# Mutating an antibody Fv against a Spongiactinospora monooxygenase

The target is antibiotic biosynthesis monooxygenase from Spongiactinospora.

Target sequence: MVTGRIRVLLWYRVPPEAEATLTSGYHAIAEAIAGTPGLLSTELWSYPGDPGAFAVTSEWASREEFERWERSPGHRPATAPLRPYYDPERSVEVIEIASASAGGPAARARTTAG

Starting Fv, numbered sequentially along each chain: VH: QVQLQESGPGLVKPSETLSLTCTVSGFFIENRPFHWVRQAPGKGLEWLGVIWDEDKTKYNTPFTSRLTISVDTSKNQFSLKLSSVTAADTAVYYCARMENTNFDHWGQGTLVTVSS VL: EIVLTQSPDFQSVTPKEKVTITCRASQSVGKKLHWYQQKPDQSPKLLIKHASTLQSGIPSRFSGSGSGTDFTLTINSLEAEDAATYYCQQFRNGLLTFGQGTKLEIK

Modelled complex:
């Protein structure tokens, strides 16, 4: 069964001198997006095998909720500082989560420990 | 609800500049790369170029000397200018949005005829 | 530049038949190979993205496979409305190319 959830990756190519700018930009985006309906998580990904490649990622309950954020007045100002580093070849990837599972024994452990 | 619409003159004289505009609704153009693609009558699809930010463009090799793609974010539009046109530039011109390296939305296309 | 070569250029087919169209890339494109359908006087329409992922709203009789340099679009039990021209496409190293197209006609 399709979950309806998506993961979005915004890809960036960053020279070494701009890595602090990228990290600060990610935190600014994370702050601006926090509490947005449908947002489940955000992460900044780095690639040890490709030092200049970064992805600002987020998981959403639905594509519609992500697209509503993209259209919102807060989106353009939040993403503007990172636009110079945007990787147009990879751009925005929207990945549908076809199946997902909860963690293993920790879920049972949390129930009994409560 | 993302929509792309090409507009511009349908007839252009040889040696002049072909100018087209793509108007995008339902989406901010700076959030995805946007492309121009053309198709001569009875022929295949030919990529012209891409824009993803002000002054951030790439052009297909045969067009690098004649092609300019630009963006107006205040109007949510991007444009194509192709200089020194000949009959070989007669084609249907499409604008298209790229997501994950594929074209998920296309305009309807507009025929431009280069004729004296 | 990565050249995409489709095969065949033309195919005349009977409804209900299985149709296979191939696309070969001159260099590896990984899974970033996409398929479009274009009916006469219409814009291209995305069918298959990333080699094998069916675009939303596309009938399940369409499928794609392949990785690297060799890719296949398959139409199981062809329908009359599938008469169209089909294109593969890739975008790598800042350059985008289409295959030359495969035209399917119904007998």
């Amino acid at each position: 069964m399709v979950t309806g959830r998506i993961r979005v990756l915004l890809w960036y190519r960053v020279p070494p001198e701009a890595e602090a700018t990228l990290t600060s930009g990610y935190h600014a985006i994370a702050e601006a997006i926090a509490g947005t309906p449908g947002l489940l998580s955000t992460e900044l990904w780095s690639y040890p095998g490709d030092p200049g490649a970064f992805a600002v990622t987020s998981e959403w309950a639905s594509r519609e909720e992500f697209e509503r954020w993209e259209r919102s007045p807060g989106h353009r100002p939040a993403t503007a500082p990172l636009r110079p580093y945007y990787d147009p070849e990879r751009s925005v990837e929207v990945i549908e989560i076809a199946s997902a599972s909860a963690g293993g024994p920790a879920a049972r452990a949390r129930t009994t420990a409560g | 609800q993302v929509q792309l619409q090409e507009s511009g003159p349908g007839l252009v004289k040889p040696s002049e500049t072909l100018s087209l505009t793509c108007t995008v609704s339902g989406f901010f153009i700076e959030n995805r790369p946007f492309h121009w693609v053309r198709q001569a009558p009875g022929k295949g699809l030919e990529w012209l170029g891409v824009i993803w930010d002000e002054d951030k463009t790439k052009y297909n090799t045969p067009f690098t000397s004649r092609l300019t793609i630009s963006v107006d974010t205040s109007k949510n539009q991007f444009s194509l200018k192709l200089s020194s046109v000949t009959a070989a530039d007669t084609a249907v011109y499409y604008c298209a949005r790229m997501e994950n390296t594929n074209f998920d939305h296309w305009g309807q296309g507009t025929l431009v005829t280069v004729s004296s | 530049e990565i050249v995409l070569t489709q095969s065949p250029d033309f195919q005349s087919v009977t409804p209900k038949e299985k149709v296979t169209i191939t696309c070969r890339a001159s260099q590896s494109v990984g899974k970033k190979l996409h398929w479009y359908q274009q009916k006469p006087d219409q814009s291209p329409k995305l069918l298959i993205k990333h080699a094998s992922t069916l675009q939303s709203g596309i009938p399940s009789r369409f499928s794609g496979s392949g990785s690297g340099t060799d890719f296949t679009l398959t139409i199981n039990s062809l329908e009359a409305e599938d008469a169209a021209t089909y294109y593969c496409q890739q975008f790598r190293n800042g350059l985008l190319t289409f295959g030359q197209g495969t035209k399917l006609e119904i007998k």

All structures here are computer models, and every effect on binding is predicted from them rather than measured.

## Mutant 1: heavy p.Glu30Ile

For the heavy p.Glu30Ile variant, the predicted binding affinity declines sharply from that of the starting design. Heavy Glu30, in CDR-H1, forms a salt bridge with target Arg76 and a backbone hydrogen bond to Arg83, and lies against both. The mutant yields no reliable pose. In this version of the loop, the negative charge probably helps position the antibody. The starting design remains the running best.

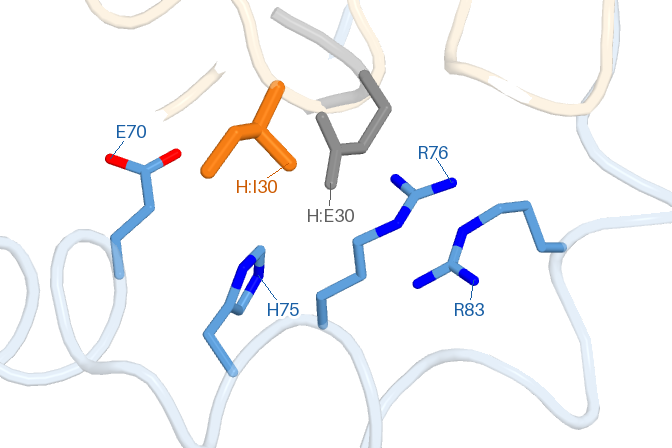
Heavy p.Glu30Ile, with the old side chain in gray, the new one in orange, and target Glu70, His75, Arg76 and Arg83 in blue. The close-ups each come from a single predicted structure, whose polar contacts are dashed; the text follows the consensus of the predictions, so the two can differ.

## Mutant 2: heavy p.Pro33Arg and p.Trp52Asn, light p.Phe91Ser

The binder with heavy p.Pro33Arg and p.Trp52Asn plus light p.Phe91Ser is predicted to be a much weaker hit than the running best. Originally, heavy Pro33 meets target Pro88 and Ser91, heavy Trp52 covers target Tyr86 and Pro88, and light Phe91 rests on target Glu89. The mutant cannot be placed with confidence. Trading rings for polar side chains plausibly strips packing from this target loop, though no single mutation can be blamed.

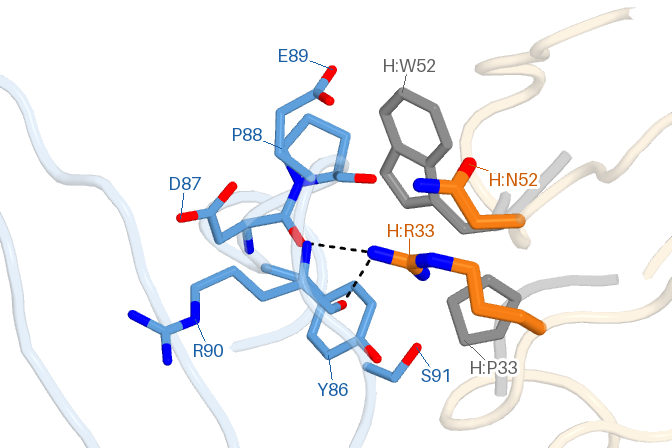
Heavy p.Pro33Arg and p.Trp52Asn beside the target loop from Tyr86 to Ser91.

## Mutant 3: heavy p.Met98Leu

If heavy p.Met98Leu is tested, it should come out far ahead of the running best. In CDR-H3, Met98 has no consistent target contact, and Leu98 only grazes target Ser91. Nearby, heavy Asn100 and Thr101 gain backbone hydrogen bonds to that serine, while heavy Asp53 settles against target Arg83. Hydrogen bonds from heavy Asn100 to target Glu93 and from light Asn93 to target Glu89 disappear. The benefit seems indirect, perhaps from leucine reshaping the loop. This mutation is carried forward.

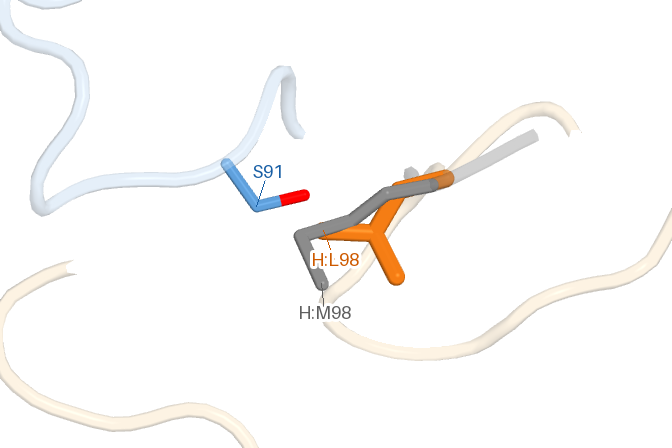
Heavy p.Met98Leu with target Ser91.

## Mutant 4: light p.Phe91Val

For the light p.Phe91Val variant, the computed affinity falls steeply. Either side chain at this CDR-L3 position contacts target Glu89, but the smaller valine no longer reaches Arg90, and the pose shifts. Heavy Glu30 loses its salt bridge to target Arg76 as heavy Asp53 gains one, and heavy Pro33 picks up target Pro88 and Ser91. The cost may lie in this rearrangement as much as in the missing ring. Phenylalanine stays.

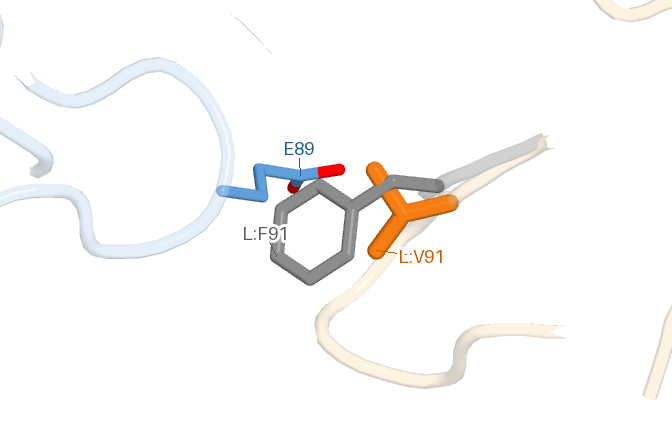
Light p.Phe91Val with target Glu89, the old binder laid onto the new pose.

## Mutant 5: heavy p.Phe28Ser

The binder with heavy p.Phe28Ser is modelled as a far weaker hit than the running best. The CDR-H1 phenylalanine lies across target Arg71, Ser72 and Pro73, whereas serine merely brushes Glu70. Heavy Glu30 also loses its backbone hydrogen bond to target Arg83. The ring appears to brace the loop in its present arrangement, and it is retained.

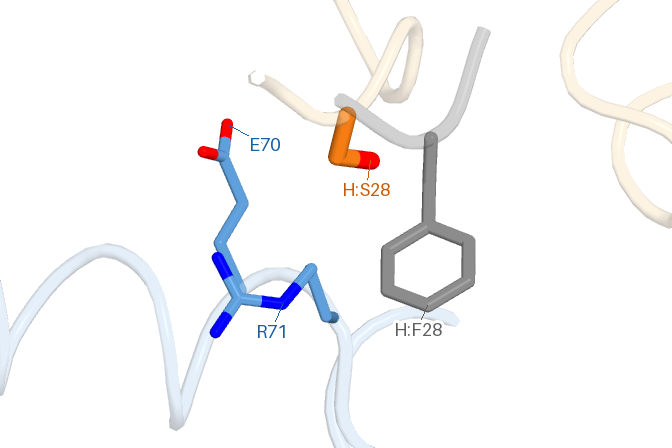
Heavy p.Phe28Ser with target Glu70 and Arg71, the old binder superposed on the new pose.

## Mutant 6: heavy p.Glu30Ile, p.Asn31Tyr and p.Pro33Val

If heavy p.Glu30Ile, p.Asn31Tyr and p.Pro33Val are tested together, they should come out ahead of the running best. Heavy Asn31 reaches only target Glu70 and His75. In a shifted pose, Tyr31 nestles among target Leu10, His75, Thr79, Tyr86 and Val92, hydrogen bonds to Thr79 and Arg83, and makes backbone hydrogen bonds with Tyr86 and Val92. A ring tipped with a hydroxyl seems well suited to this partly greasy, partly polar site.

Heavy Ile30 leans on target His75 and Arg76, and heavy Asp53 takes over the salt bridge to that arginine. Heavy Val33 exchanges proline's contact with target Tyr86 for Pro88 and a backbone hydrogen bond to Ser91. These gains may explain why Ile30, costly alone, is now accommodated, but the credit belongs to the set. All three mutations join heavy Leu98 in the running best.

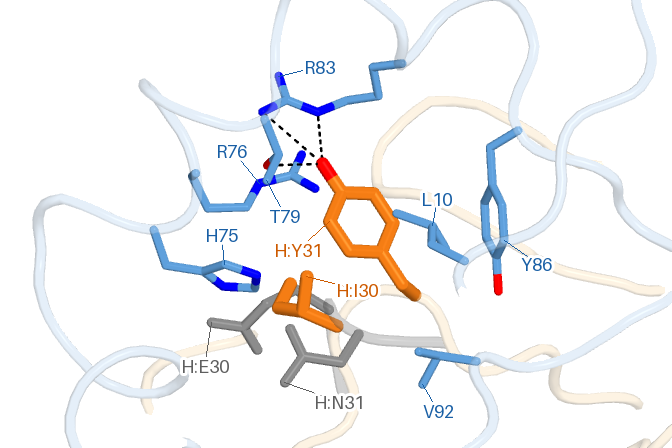
Heavy p.Asn31Tyr and p.Glu30Ile with target Leu10, His75, Arg76, Thr79, Arg83, Tyr86 and Val92, the old binder laid onto the new pose.

## Mutant 7: heavy p.Glu54Ala, p.Asn100Glu and p.Thr101Arg

For the variant with heavy p.Glu54Ala, p.Asn100Glu and p.Thr101Arg, the expected affinity declines greatly. Alanine removes a CDR-H2 salt bridge to target Arg76. In CDR-H3, Glu100 and Arg101 add salt bridges to target Arg90 and Glu89, respectively, but the new arginine also approaches target Arg13. That repulsion and the lost bridge may outweigh the new pairings. The set is dropped.

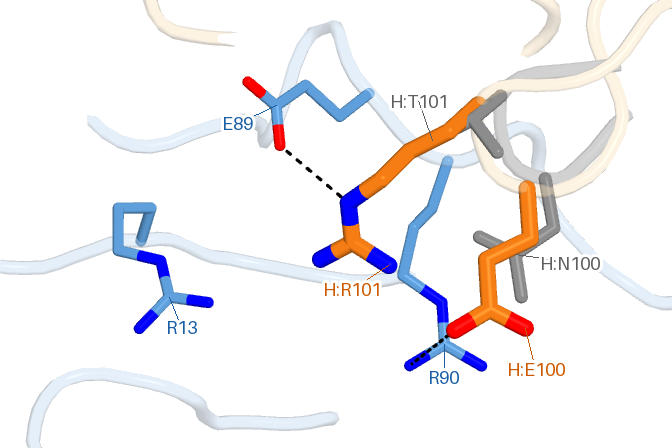
Heavy p.Thr101Arg and p.Asn100Glu with target Arg13, Glu89 and Arg90.

## Mutant 8: heavy p.Arg32Ala, light p.Phe91Tyr and p.Arg92Tyr

With heavy p.Arg32Ala and light p.Phe91Tyr and p.Arg92Tyr, the binder is a much weaker predicted hit than the running best. Heavy Arg32 pairs with target Glu70, makes a backbone hydrogen bond to Tyr86 and lies along Ser91 and Val92; alanine keeps only faint contact with the last two. The light tyrosines meet target Glu89 much as their predecessors do. Heavy Phe28 and Ile30 slip off target Arg71 and Arg76, suggesting a disturbed CDR-H1, although the causes cannot be separated. None is kept.

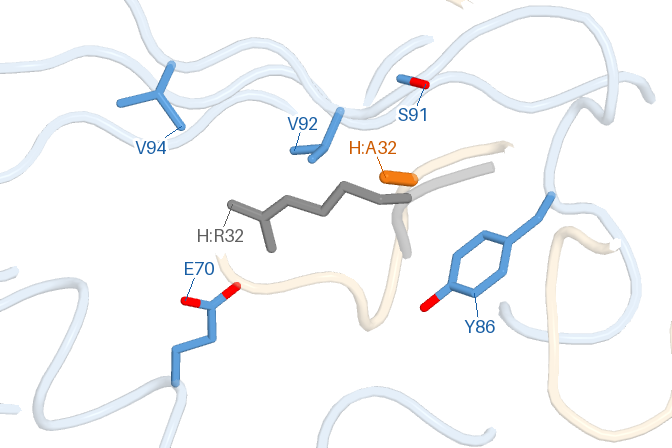
Heavy p.Arg32Ala with target Glu70, Tyr86, Ser91, Val92 and Val94.

## Mutant 9: heavy p.Arg32Phe, p.Lys56Leu and p.Glu99Asp

If heavy p.Arg32Phe, p.Lys56Leu and p.Glu99Asp are tested, the mutant should finish far behind the running best. Phenylalanine cannot replace the salt bridge to target Glu70, leucine alters a side chain resting on target Pro84, and aspartate shortens a residue whose backbone pairs with target Ser91. No dependable pose emerges, so the contacts cannot show which change matters.

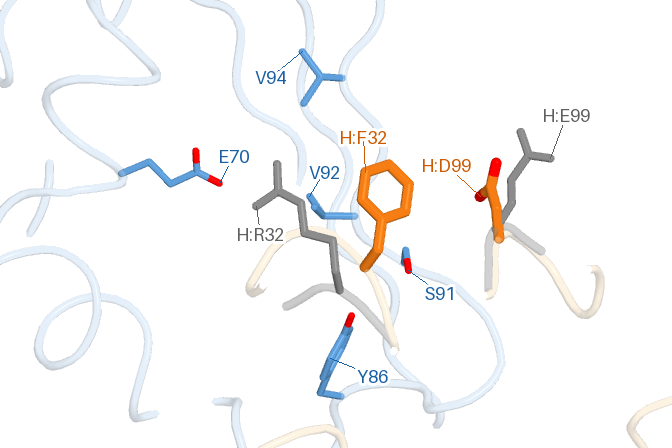
Heavy p.Arg32Phe and p.Glu99Asp with target Glu70, Tyr86, Ser91 and Val92, the mutant laid onto the earlier pose.

## Mutant 10: heavy p.Asp53Lys

For the heavy p.Asp53Lys variant, the modelled affinity drops severely. In CDR-H2, Asp53 forms salt bridges with target Arg76 and Arg83. The mutant's placement is uncertain, but a positive lysine facing these arginines would likely turn attraction into repulsion. Aspartate stays.

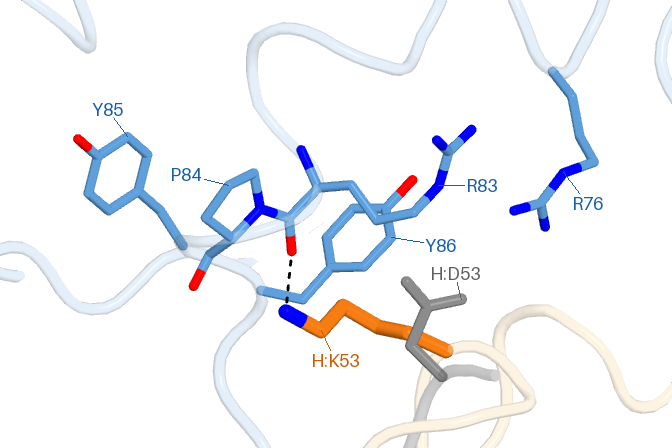
Heavy p.Asp53Lys with target Arg76, Arg83, Pro84, Tyr85 and Tyr86.

## Mutant 11: heavy p.Asn100Trp, light p.Lys32Arg and p.Arg92Tyr

The binder with heavy p.Asn100Trp and light p.Lys32Arg and p.Arg92Tyr is expected to be a far weaker hit than the running best. Heavy Asn100 sits against target Arg90, while both light residues only skim target Glu89. Tryptophan may be too bulky here, but without a trustworthy model of the mutant complex that is a guess. The set is discarded.

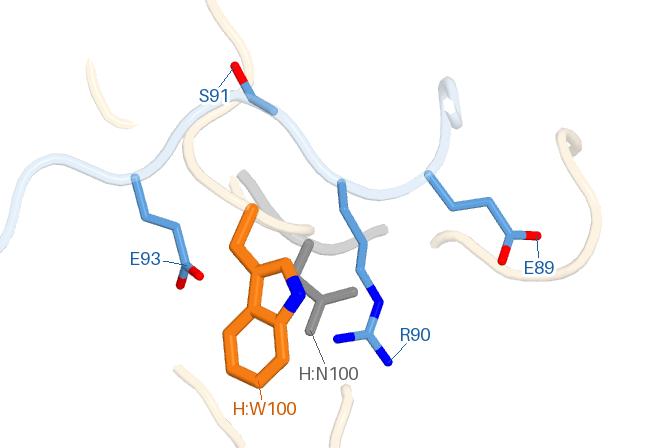
Heavy p.Asn100Trp with target Glu89, Arg90, Ser91 and Glu93.

## Mutant 12: heavy p.Val33Pro, p.Leu98Ile and p.Glu99Lys

Tested together, heavy p.Val33Pro, p.Leu98Ile and p.Glu99Lys should come out behind the running best. Proline contacts target Pro88, Arg90 and Ser91 but loses valine's backbone hydrogen bond to Ser91, consistent with its lack of an amide hydrogen. Heavy Ile98 gives up leucine's packing against target Glu89, although it and heavy Lys99 preserve their backbone bonds to target Ser91. Either loss could contribute.

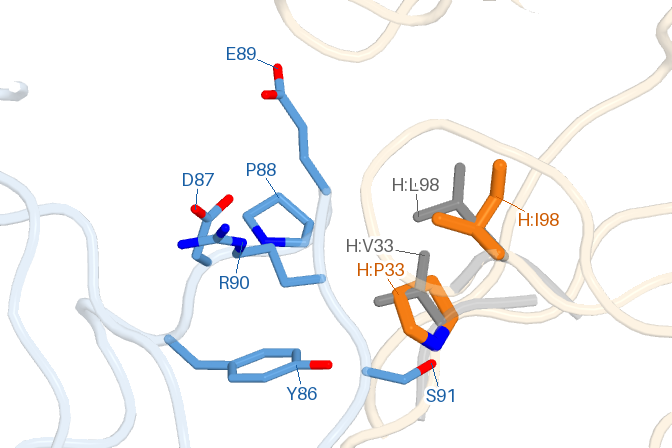
Heavy p.Val33Pro and p.Leu98Ile with target residues Tyr86 through Ser91.

## Mutant 13: heavy p.Phe28Ser

For heavy p.Phe28Ser on the current running best, the predicted affinity holds about steady. The ring's packing against target Glu70 and Arg71 dwindles to a slight touch on Glu70, and heavy Ile30 leaves target Arg76. The same mutation is very costly in mutant 5, so the remodelled CDR-H1 probably depends less on this ring. The running best is unchanged.

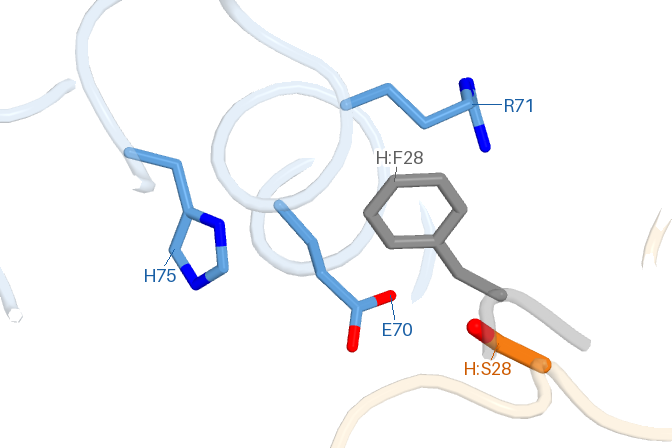
Heavy p.Phe28Ser with target Glu70, Arg71 and His75.

## Mutant 14: heavy p.Arg32Gln

The binder with heavy p.Arg32Gln is computed to be a hit comparable to the running best. Glutamine replaces arginine's contacts, including the salt bridge to target Glu70, with a hydrogen bond to target Ser91. Heavy Ile30 loses its packing, and heavy Tyr31 its hydrogen bond to target Thr79. The contacts do not explain why this costs so little, but the positive charge appears dispensable. The mutation is not adopted.

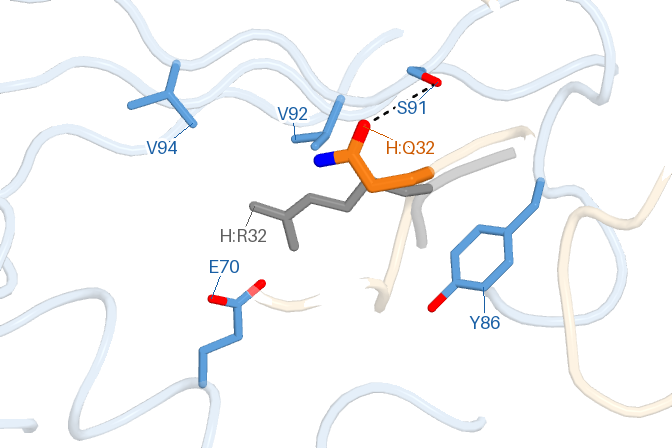
Heavy p.Arg32Gln with target Glu70, Tyr86, Ser91, Val92 and Val94.

## Mutant 15: heavy p.Ile30Thr, p.Tyr31Val and p.Leu98Tyr

If heavy p.Ile30Thr, p.Tyr31Val and p.Leu98Tyr are tested, they should trail the running best by a wide margin. Heavy Val31 contacts only target Glu70 and His75, with none of tyrosine's hydrogen bonds, and heavy Thr30 hardly reaches target Arg76. Heavy Tyr98 retains leucine's contacts, yet heavy Val33 and Glu99 lose their backbone bonds to target Ser91. Removing Tyr31 is a plausible cause, though it is not tested alone.

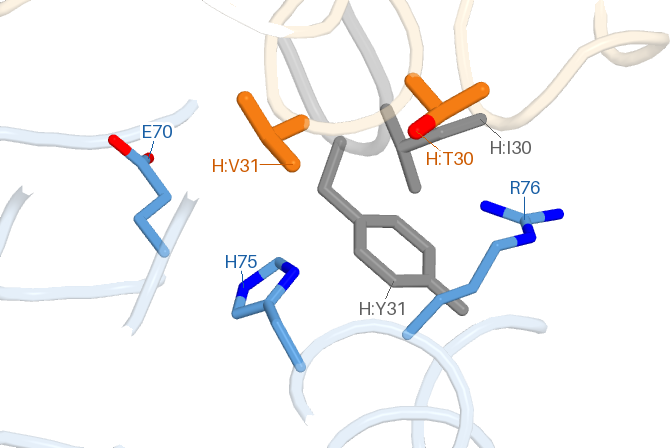
Heavy p.Tyr31Val and p.Ile30Thr with target Glu70, His75 and Arg76, the old binder superposed on the new pose.

## Mutant 16: heavy p.Ile30Thr and p.Glu99Ala, light p.Phe91Val

For the variant with heavy p.Ile30Thr and p.Glu99Ala plus light p.Phe91Val, the expected affinity stays roughly level. Heavy residue 30 moves from target His75 and Arg76 to Glu70, and heavy Tyr31 loses target Thr79. Heavy Ala99 keeps the backbone pairing with target Ser91, which suggests that glutamate's side chain adds little. Light Val91, damaging in mutant 4, still meets target Glu89; perhaps it is tolerated because phenylalanine here has no contact with target Arg90 to lose. The running best stands.

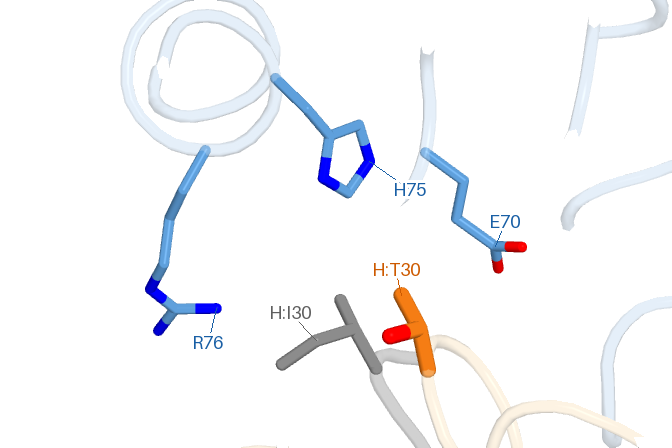
Heavy p.Ile30Thr with target Glu70, His75 and Arg76.

## What this target wants from a binder

The best design overall is mutant 6, carrying heavy p.Glu30Ile, p.Asn31Tyr, p.Pro33Val and p.Met98Leu. It is predicted to bind far better than the start, with a confidently modelled interface.

Final sequence: VH: QVQLQESGPGLVKPSETLSLTCTVSGFFIIYRVFHWVRQAPGKGLEWLGVIWDEDKTKYNTPFTSRLTISVDTSKNQFSLKLSSVTAADTAVYYCARLENTNFDHWGQGTLVTVSS VL: EIVLTQSPDFQSVTPKEKVTITCRASQSVGKKLHWYQQKPDQSPKLLIKHASTLQSGIPSRFSGSGSGTDFTLTINSLEAEDAATYYCQQFRNGLLTFGQGTKLEIK

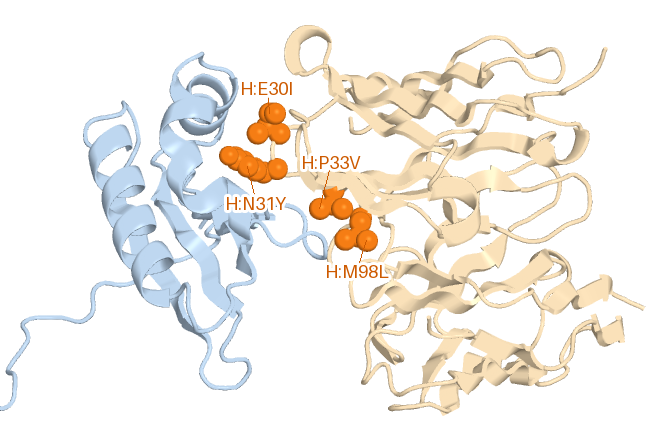
The final complex, with the target in pale blue, the binder in pale orange and the side chains that differ from the start as orange spheres.

The predictions favor an interface carried mainly by the heavy chain. Tyrosine at heavy 31, introduced together with Ile30 and Val33, supplies aromatic packing and hydrogen bonds around target Thr79, Tyr86 and Val92. Acidic residues at heavy 53 and probably 54 complement target Arg76 and Arg83, while the ring of heavy Trp52 covers target Tyr86 and Pro88. Leucine is favored at heavy 98, with heavy 33, 98, 99 and 101 making backbone hydrogen bonds to target Ser91 or Glu89.

In this setting, heavy 28, 30 and 99 and light 91 tolerate smaller side chains, and heavy 32 accepts polar glutamine. The predictions argue against a positive charge at heavy 53. Less certainly, since these changes come in combinations, they also disfavor shrinking heavy 31 or 52, nonpolar residues at heavy 32, restoring proline at heavy 33, and bulk or added charge at heavy 100 and 101. Tolerance appears to depend on the pose, so a mutation deserves a fresh look whenever its neighbors change.